An antibody against this site on a BolA family transcriptional regulator from Halobacteria faced a surface crowded with aspartate and glutamate. Carboxylates are costly to strip of water, and they left little nonpolar area to bury.

Target sequence: MESQEVSERIESEMPDADVEVVEEDHEDERSDGAHFGVVVVSDGFEGMSRVDRHRAVYDALGEAMGGEIHAVEIRARTHDEAEG

Starting antibody Fv: VH: QVQLTESGPGLVAPSQSLSITCTVSGFSLTSAGVHWVRQPPGKGLEWLVVIFLSGNTTYNSALKSRLSISKDNSKSQVFLKMNSLQTDDTAMYYCARLGGKSYWGQGTTLTVSS VL: DIELTQSPATLSVTPGDSVSLSCRASQSINNSLHWYQQKSHESPRLLIKYASTLVSGIPSRFSGSGSGTDFTLSINSVETEDFGMYFCQQMYRWPLTFGGGTKLEIK

Co-folded model of the target and the binder:
Amino acid sequence: MESQEVSERIESEMPDADVEVVEEDHEDERSDGAHFGVVVVSDGFEGMSRVDRHRAVYDALGEAMGGEIHAVEIRARTHDEAEG
Amino acid sequence: QVQLTESGPGLVAPSQSLSITCTVSGFSLTSAGVHWVRQPPGKGLEWLVVIFLSGNTTYNSALKSRLSISKDNSKSQVFLKMNSLQTDDTAMYYCARLGGKSYWGQGTTLTVSS
Amino acid sequence: DIELTQSPATLSVTPGDSVSLSCRASQSINNSLHWYQQKSHESPRLLIKYASTLVSGIPSRFSGSGSGTDFTLSINSVETEDFGMYFCQQMYRWPLTFGGGTKLEIK
Repeated sequence: MESQEVSERIESEMPDADVEVVEEDHEDERSDGAHFGVVVVSDGFEGMSRVDRHRAVYDALGEAMGGEIHAVEIRARTHDEAEG
Repeated sequence: QVQLTESGPGLVAPSQSLSITCTVSGFSLTSAGVHWVRQPPGKGLEWLVVIFLSGNTTYNSALKSRLSISKDNSKSQVFLKMNSLQTDDTAMYYCARLGGKSYWGQGTTLTVSS
Repeated sequence: DIELTQSPATLSVTPGDSVSLSCRASQSINNSLHWYQQKSHESPRLLIKYASTLVSGIPSRFSGSGSGTDFTLSINSVETEDFGMYFCQQMYRWPLTFGGGTKLEIK
């Protein structure tokens, strides 16, 4: 799965989010799945715990987690948090 | 400060194509998505399309067959094209950042008339 | 598509009155509902984000409430500068949609 497809899955489920995805170094050497770093900025996260924010992003990725996507490191922030 | 500015042809004949440019400043097109929204005279707002910071796009399905969006990150420009114009495409056309940070251009008027 | 129904279509009031504007969604949109003001010949201006969060720089006489399907914008003690159109907008699912608007006009 490519980084643009990862961002597309999140964008399709979270219309108010700005999403940046970076592939990890190991993708080229692996056949089982890929590692991604994901930054999601959304004011929909206001008032949500870190756990709940991560769950929302994981839910947006859906069935790809654990198959096409081996691991993801999530940074989920509001716009105010991203500016600070 | 964030600014968006639309420029377009003003008056176009039916069946022709529209091309509108949104020029942005105060932010990079690699850091936020840009939407197009239109408003017919005296009517409400209709969302058309977004181009995300990634370059991915999502279109209003009712208009998807006639719309295309693209951008040039280095020029800070977003381009909207609409084919097969009809008189009911007459509207104010806005480009905007939406969501938690909301910024709108002043809009550019399109009149579709013989 | 998620339909947003605004009511009433027009509110005629005197400055100093307090008013409430309604927006109802055709399905649950949680709190992903935003309120805009649009004055004549101007671009929309965001007032309330995520149902109830007042945008920085917007007067505190504006407030929002609701979640799920029923949402309210309240203006406590309307001022002359508040007359104009008000739209709700959802950002829960594609396509993004706007309500038909409520016109707030002087009585």

All structures and outcomes below were predicted by modelling, and none was checked by experiment. Residues were numbered sequentially along each chain, not by an antibody scheme. Each mutant was built on, and compared with, the best design up to that point, called the template.

The first mutant carried heavy-chain p.Leu53Tyr in CDR-H2, where leucine had rested against Asp18 and Val19 on a target strand. It was predicted to bind far more weakly. No reliable binding arrangement emerged, possibly because the longer, rigid ring did not fit where leucine had. The starting design remained the template.

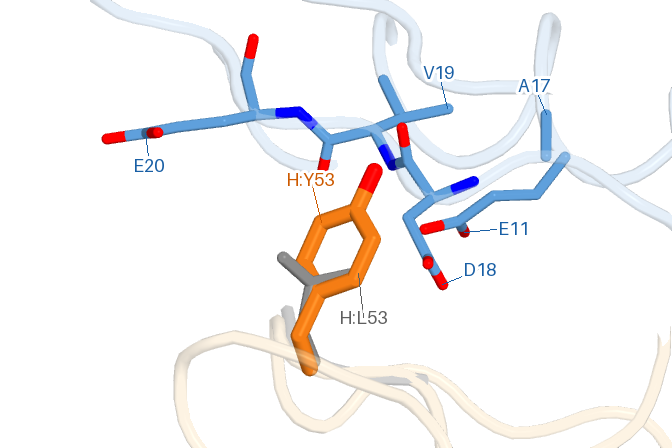
Heavy-chain p.Leu53Tyr overlaid on the template's pose near target Asp18, Val19 and Glu20, with the old side chain gray, the new one orange and target residues blue. Throughout, dashed lines are the polar contacts of just the one model drawn; the text counts only contacts that most of the models share.

Light-chain p.Trp94Phe altered a CDR-L3 tryptophan that had hydrogen-bonded to the backbone of target Glu11 and lain against Ser12 and Pro15. The mutant was predicted to bind more tightly and became the template. Phenylalanine gave up the hydrogen bond but kept the packing, while the backbone of heavy-chain Ser54 gained a hydrogen bond to target Gln4. Covering the proline with a compact ring apparently mattered more than the indole's donor.

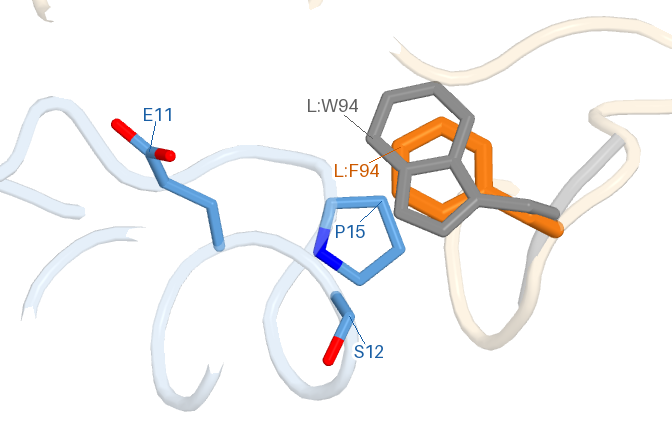
Light-chain p.Trp94Phe with target Glu11, Ser12 and Pro15.

Heavy-chain p.Phe52Lys replaced a CDR-H2 ring that had leaned on target Glu11. Predicted binding was essentially unchanged, and the template was kept. Lysine still lay along Glu11 and added hydrogen bonds to the target backbone at Pro15 and Ala17, while heavy-chain Asn56 bonded to target Ser7. The cost of desolvating and ordering a lysine may have cancelled these gains.

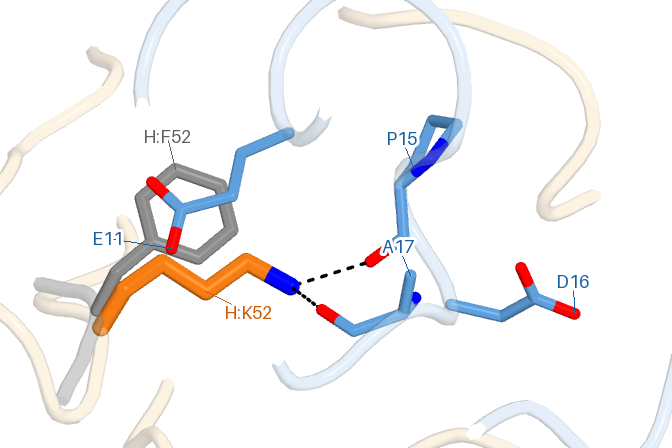
Heavy-chain p.Phe52Lys with target Glu11, Pro15, Asp16 and Ala17.

The next mutant combined light-chain p.Tyr92Pro and p.Phe94Trp. Tyr92 had only grazed target Glu13 and Pro15, whereas Phe94 had covered Ser12 and Pro15. Much weaker binding was predicted, the complex could not be placed with confidence, and both mutations were dropped. Since tryptophan had been accommodated in the starting design, proline was the likelier cause, perhaps by distorting the CDR-L3 backbone.

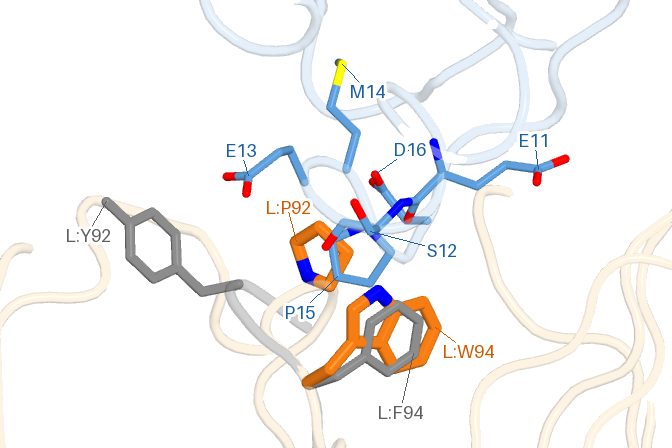
Light-chain p.Tyr92Pro and p.Phe94Trp overlaid on the template's pose beside target Glu11 through Asp16.

Heavy-chain p.Ser31Asp and p.Leu53Ala changed a CDR-H1 serine at the fringe of target Asp18 and the leucine lying on Asp18 and Val19. This pair was predicted to bind far more weakly and was discarded. The antibody shifted on the target, Ala53 held no stable contact, and Asp31 stayed marginally near Asp18. Lost packing and repulsion between carboxylates were both plausible, but could not be separated.

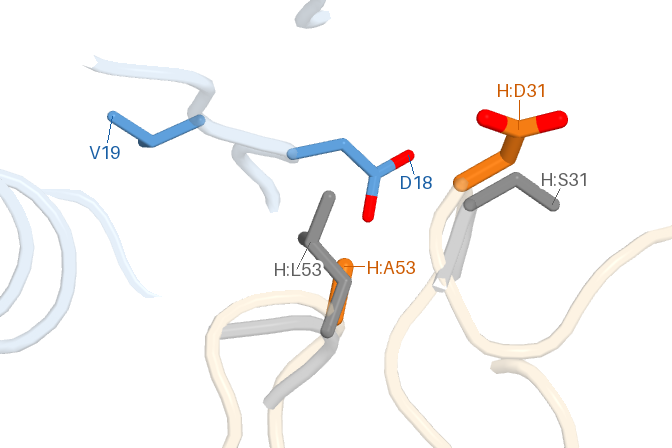
Heavy-chain p.Ser31Asp and p.Leu53Ala with target Asp18 and Val19.

Heavy-chain p.Asn56Lys was paired with light-chain p.Met91Lys. On a target helix, Asn56 had hydrogen-bonded to Gln4 and Glu11 and packed against Gln4 and Glu8; Met91 had covered Pro15 and Asp16 in the following loop. The prediction was for much weaker binding, with no dependable model of the complex, so the template stood. Although lysines complemented the target's charge, they probably could not replace a short amide's hydrogen bonds, a methionine's nonpolar contact, or both.

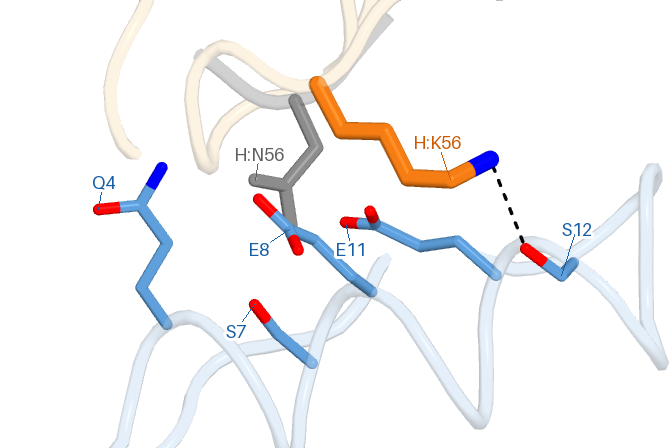
Heavy-chain p.Asn56Lys with target Gln4, Ser7, Glu8, Glu11 and Ser12.

Another mutant carried heavy-chain p.Lys101His and light-chain p.Tyr50His. Lys101, in CDR-H3, had rested on target His79 in the template. Tyr50, in CDR-L2, had packed against target Asp16, Asp43 and Gly44, hydrogen-bonding to Asp16 and the Gly44 backbone. The mutant was predicted to bind more weakly and was not kept. His101 only skimmed target His79, Asp80 and Glu83. His50 retained the Asp16 hydrogen bond and the packing on Asp43 and Gly44, but lost the backbone bond. Shorter reach at either position, or the loss of a positive charge near acidic residues, could have been responsible.

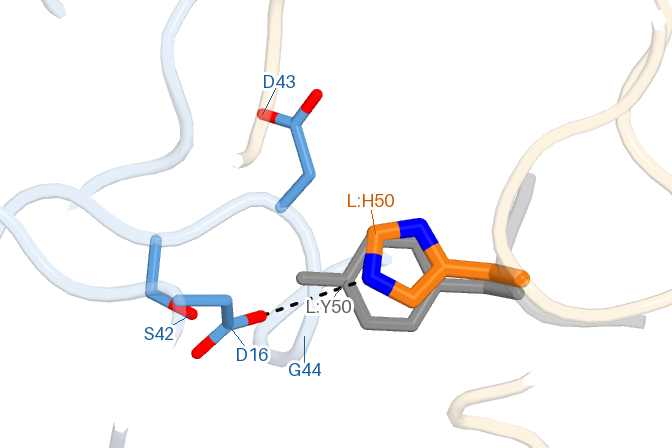
Light-chain p.Tyr50His with target Asp16, Ser42, Asp43 and Gly44.

Heavy-chain p.Gly100Ala added a methyl group to a CDR-H3 residue that had made only glancing contact with target Asp43 and His79. Predicted binding became far weaker, no trustworthy pose was found, and glycine was retained. So large an effect from so small a group suggested either a lack of room or a backbone conformation that favored glycine.

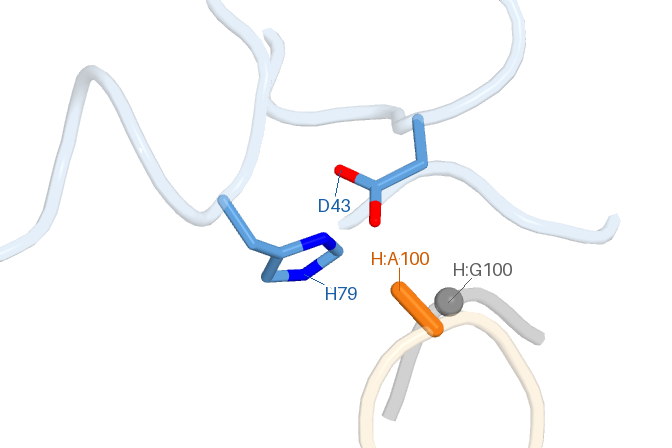
Heavy-chain p.Gly100Ala with target Asp43 and His79.

Light-chain p.Tyr50Arg and p.Leu96Asp replaced the tyrosine spanning target Asp16, Asp43 and Gly44, and a CDR-L3 leucine that had sat against target Pro15. Together they were predicted to bind much more weakly and were rejected. The binding mode was left uncertain. Aspartate would have put a negative charge on a nonpolar contact within an acidic site, although poor fit of the arginine could not be excluded.

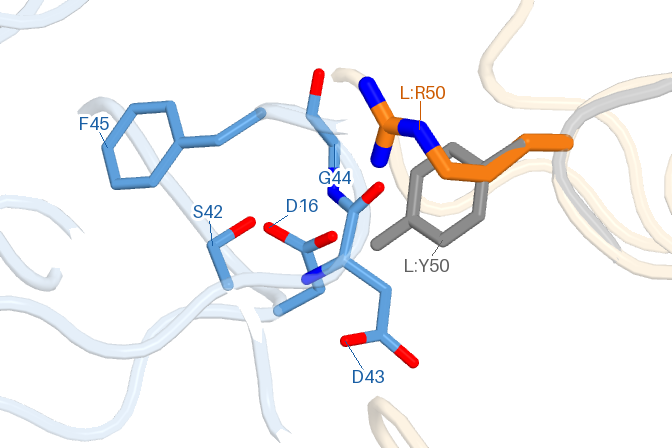
Light-chain p.Tyr50Arg overlaid on the template's pose near target Asp16, Asp43 and Gly44.

Heavy-chain p.Gly100His placed an imidazole at the glycine bordering target Asp43 and His79. This mutant, too, was predicted to bind far more weakly, and the template was unchanged. As with alanine, no convincing complex was obtained, which pointed to intolerance of a side chain here, whether polar or not.

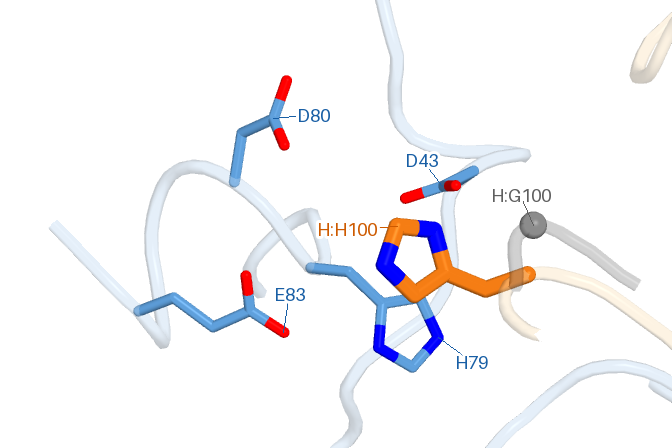
Heavy-chain p.Gly100His with target Asp43, His79, Asp80 and Glu83.

Heavy-chain p.Ser31Ile and light-chain p.Tyr50Met changed the serine at the edge of target Asp18 and the tyrosine bonded to target Asp16 and Gly44. Tighter binding was predicted, and both mutations entered the template. Ile31 remained peripheral, while Met50 packed on Asp43 and Gly44 without the tyrosine's hydrogen bonds. Elsewhere, the backbones of heavy-chain Gly33 and Gly100 formed hydrogen bonds to target Asp18 and Asp43, respectively, and light-chain Lys49 gained a salt bridge to target Asp80. Heavy-chain Lys101 no longer packed on target His79. A slender, uncharged methionine may have let neighboring loops settle closer, but neither mutation was examined alone.

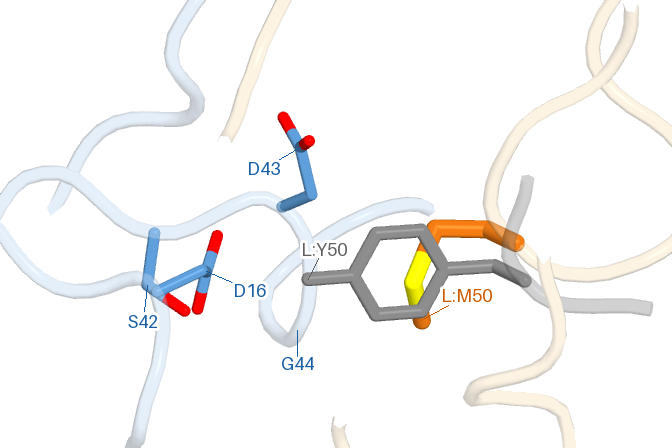
Light-chain p.Tyr50Met with target Asp16, Ser42, Asp43 and Gly44.

Light-chain p.Met50Leu exchanged the methionine lying on target Asp43 and Gly44 for a branched residue of similar size. The mutant was predicted to bind more weakly, so methionine stayed. Leucine contacted Asp43 and Glu46 instead. Heavy-chain Leu53 gained packing on target Glu20, but heavy-chain Asn56 lost its packing on target Glu8, as did light-chain Leu96 on target Pro15. Branching may have nudged the whole interface, implying that shape mattered here as well as hydrophobicity.

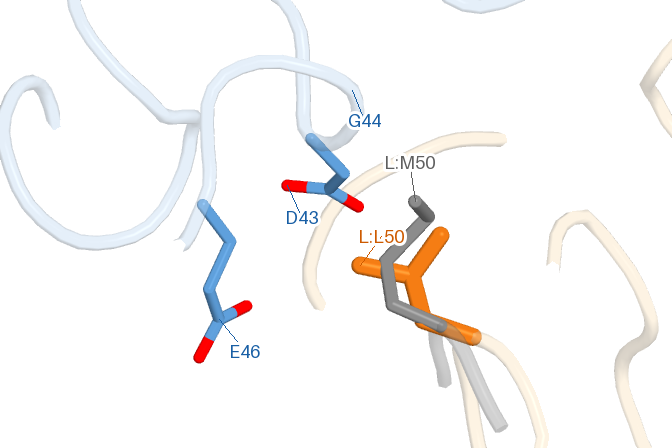
Light-chain p.Met50Leu with target Asp43, Gly44 and Glu46.

Heavy-chain p.Ala32Val and p.Leu98Ala altered CDR-H1 and CDR-H3 residues that had lightly brushed target Asp18 and Asp16, respectively. Weaker binding was predicted, and neither was carried forward. Val32 now packed on Asp18, and Ala98 had only a faint contact with target His79. These contacts did not explain the loss; leucine may have supported its loop from within.

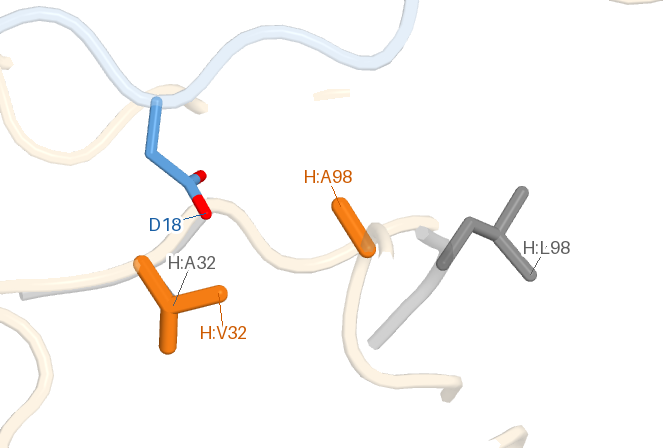
Heavy-chain p.Ala32Val and p.Leu98Ala with target Asp18.

Heavy-chain p.Gly99Gln and p.Gly100Asn gave amide side chains to adjacent CDR-H3 glycines. Gly99 had been loosely near target Asp16, Asp43 and His79, and the Gly100 backbone had hydrogen-bonded to Asp43. The mutant was predicted to bind far more weakly and was set aside. Gln99 bonded to the backbone of target Pro15 and packed on Asp16, while Asn100 rested on target His79 and bonded to Glu83. However, the backbone bond to Asp43 disappeared, along with the bond from heavy-chain Gly33 to target Asp18 and the salt bridge from light-chain Lys49 to target Asp80. The new side chains seemed to have displaced more valuable interactions, consistent with the other substitutions at position 100.

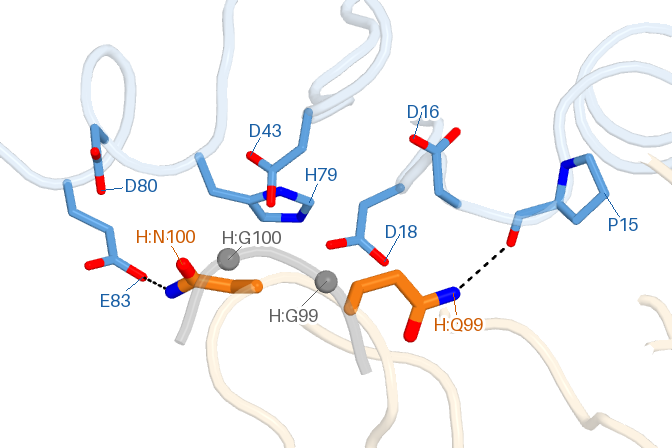
Heavy-chain p.Gly99Gln and p.Gly100Asn with target Pro15, Asp16, Asp43, His79 and Glu83.

Heavy-chain p.Phe52Lys was then combined with light-chain p.Tyr92Gly. Phe52 had packed on target Glu11, and Tyr92 had scarcely reached target Glu13 and Pro15. This mutant was predicted to bind more tightly and became the template. Lys52 again lay on Glu11 and bonded to the target backbone at Pro15 and Ala17, heavy-chain Asn56 bonded to target Ser7, and Gly92 remained marginal. Lysine alone had made the same contacts without benefit on an earlier template, so the gain may have come from greater CDR-L3 flexibility, the combination, or the changed background. The contacts did not distinguish these possibilities.

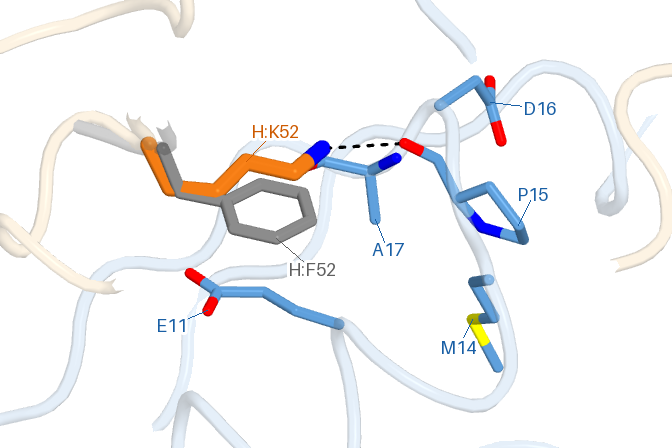
Heavy-chain p.Phe52Lys with target Glu11, Met14, Pro15, Asp16 and Ala17.

That mutant was the best design overall. It carried heavy-chain p.Ser31Ile and p.Phe52Lys with light-chain p.Tyr50Met, p.Tyr92Gly and p.Trp94Phe, and was predicted to bind far more tightly than the starting antibody, through a confidently modelled interface.

Final antibody Fv: VH: QVQLTESGPGLVAPSQSLSITCTVSGFSLTIAGVHWVRQPPGKGLEWLVVIKLSGNTTYNSALKSRLSISKDNSKSQVFLKMNSLQTDDTAMYYCARLGGKSYWGQGTTLTVSS VL: DIELTQSPATLSVTPGDSVSLSCRASQSINNSLHWYQQKSHESPRLLIKMASTLVSGIPSRFSGSGSGTDFTLSINSVETEDFGMYFCQQMGRFPLTFGGGTKLEIK

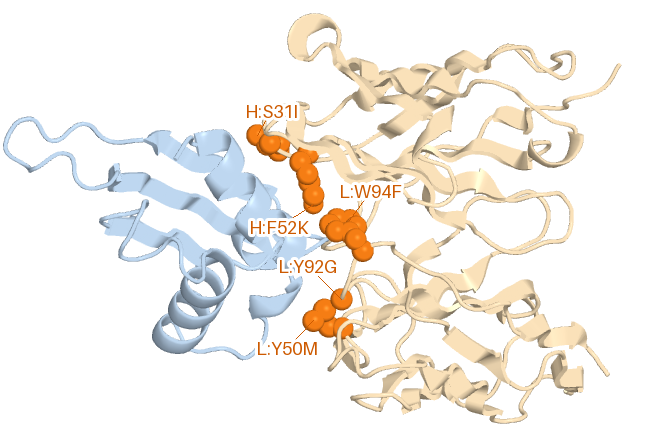
The final complex, with the target pale blue, the antibody pale orange and side chains that differ from the start as orange spheres.

Overall, the predictions favored nonpolar cover for target Pro15, supplied by light-chain Met91, Phe94 and Leu96, with phenylalanine preferred to tryptophan. They favored a medium aliphatic residue, heavy-chain Leu53, against target Asp18 and Val19, and a flexible, unbranched light-chain Met50 against target Asp43. Short polar side chains, heavy-chain Ser54 and Asn56, served the target helix around Gln4, Ser7 and Glu11. Target Asp18 and Asp43 accepted backbone hydrogen bonds from heavy-chain Gly33 and Gly100, the latter tolerating none of the replacements tried.

Positive charge fitted where it had specific partners: light-chain Lys49 with target Asp43 and Asp80, and heavy-chain Lys52 with the target backbone at Pro15 and Ala17. The predictions argued against side chains at heavy-chain position 100, tyrosine at heavy-chain position 53 and proline at light-chain position 92. Less certainly, because those mutations came in pairs, they disfavored adding carboxylates to the antibody or trading well-fitted contacts for lysine or arginine merely because the target was acidic.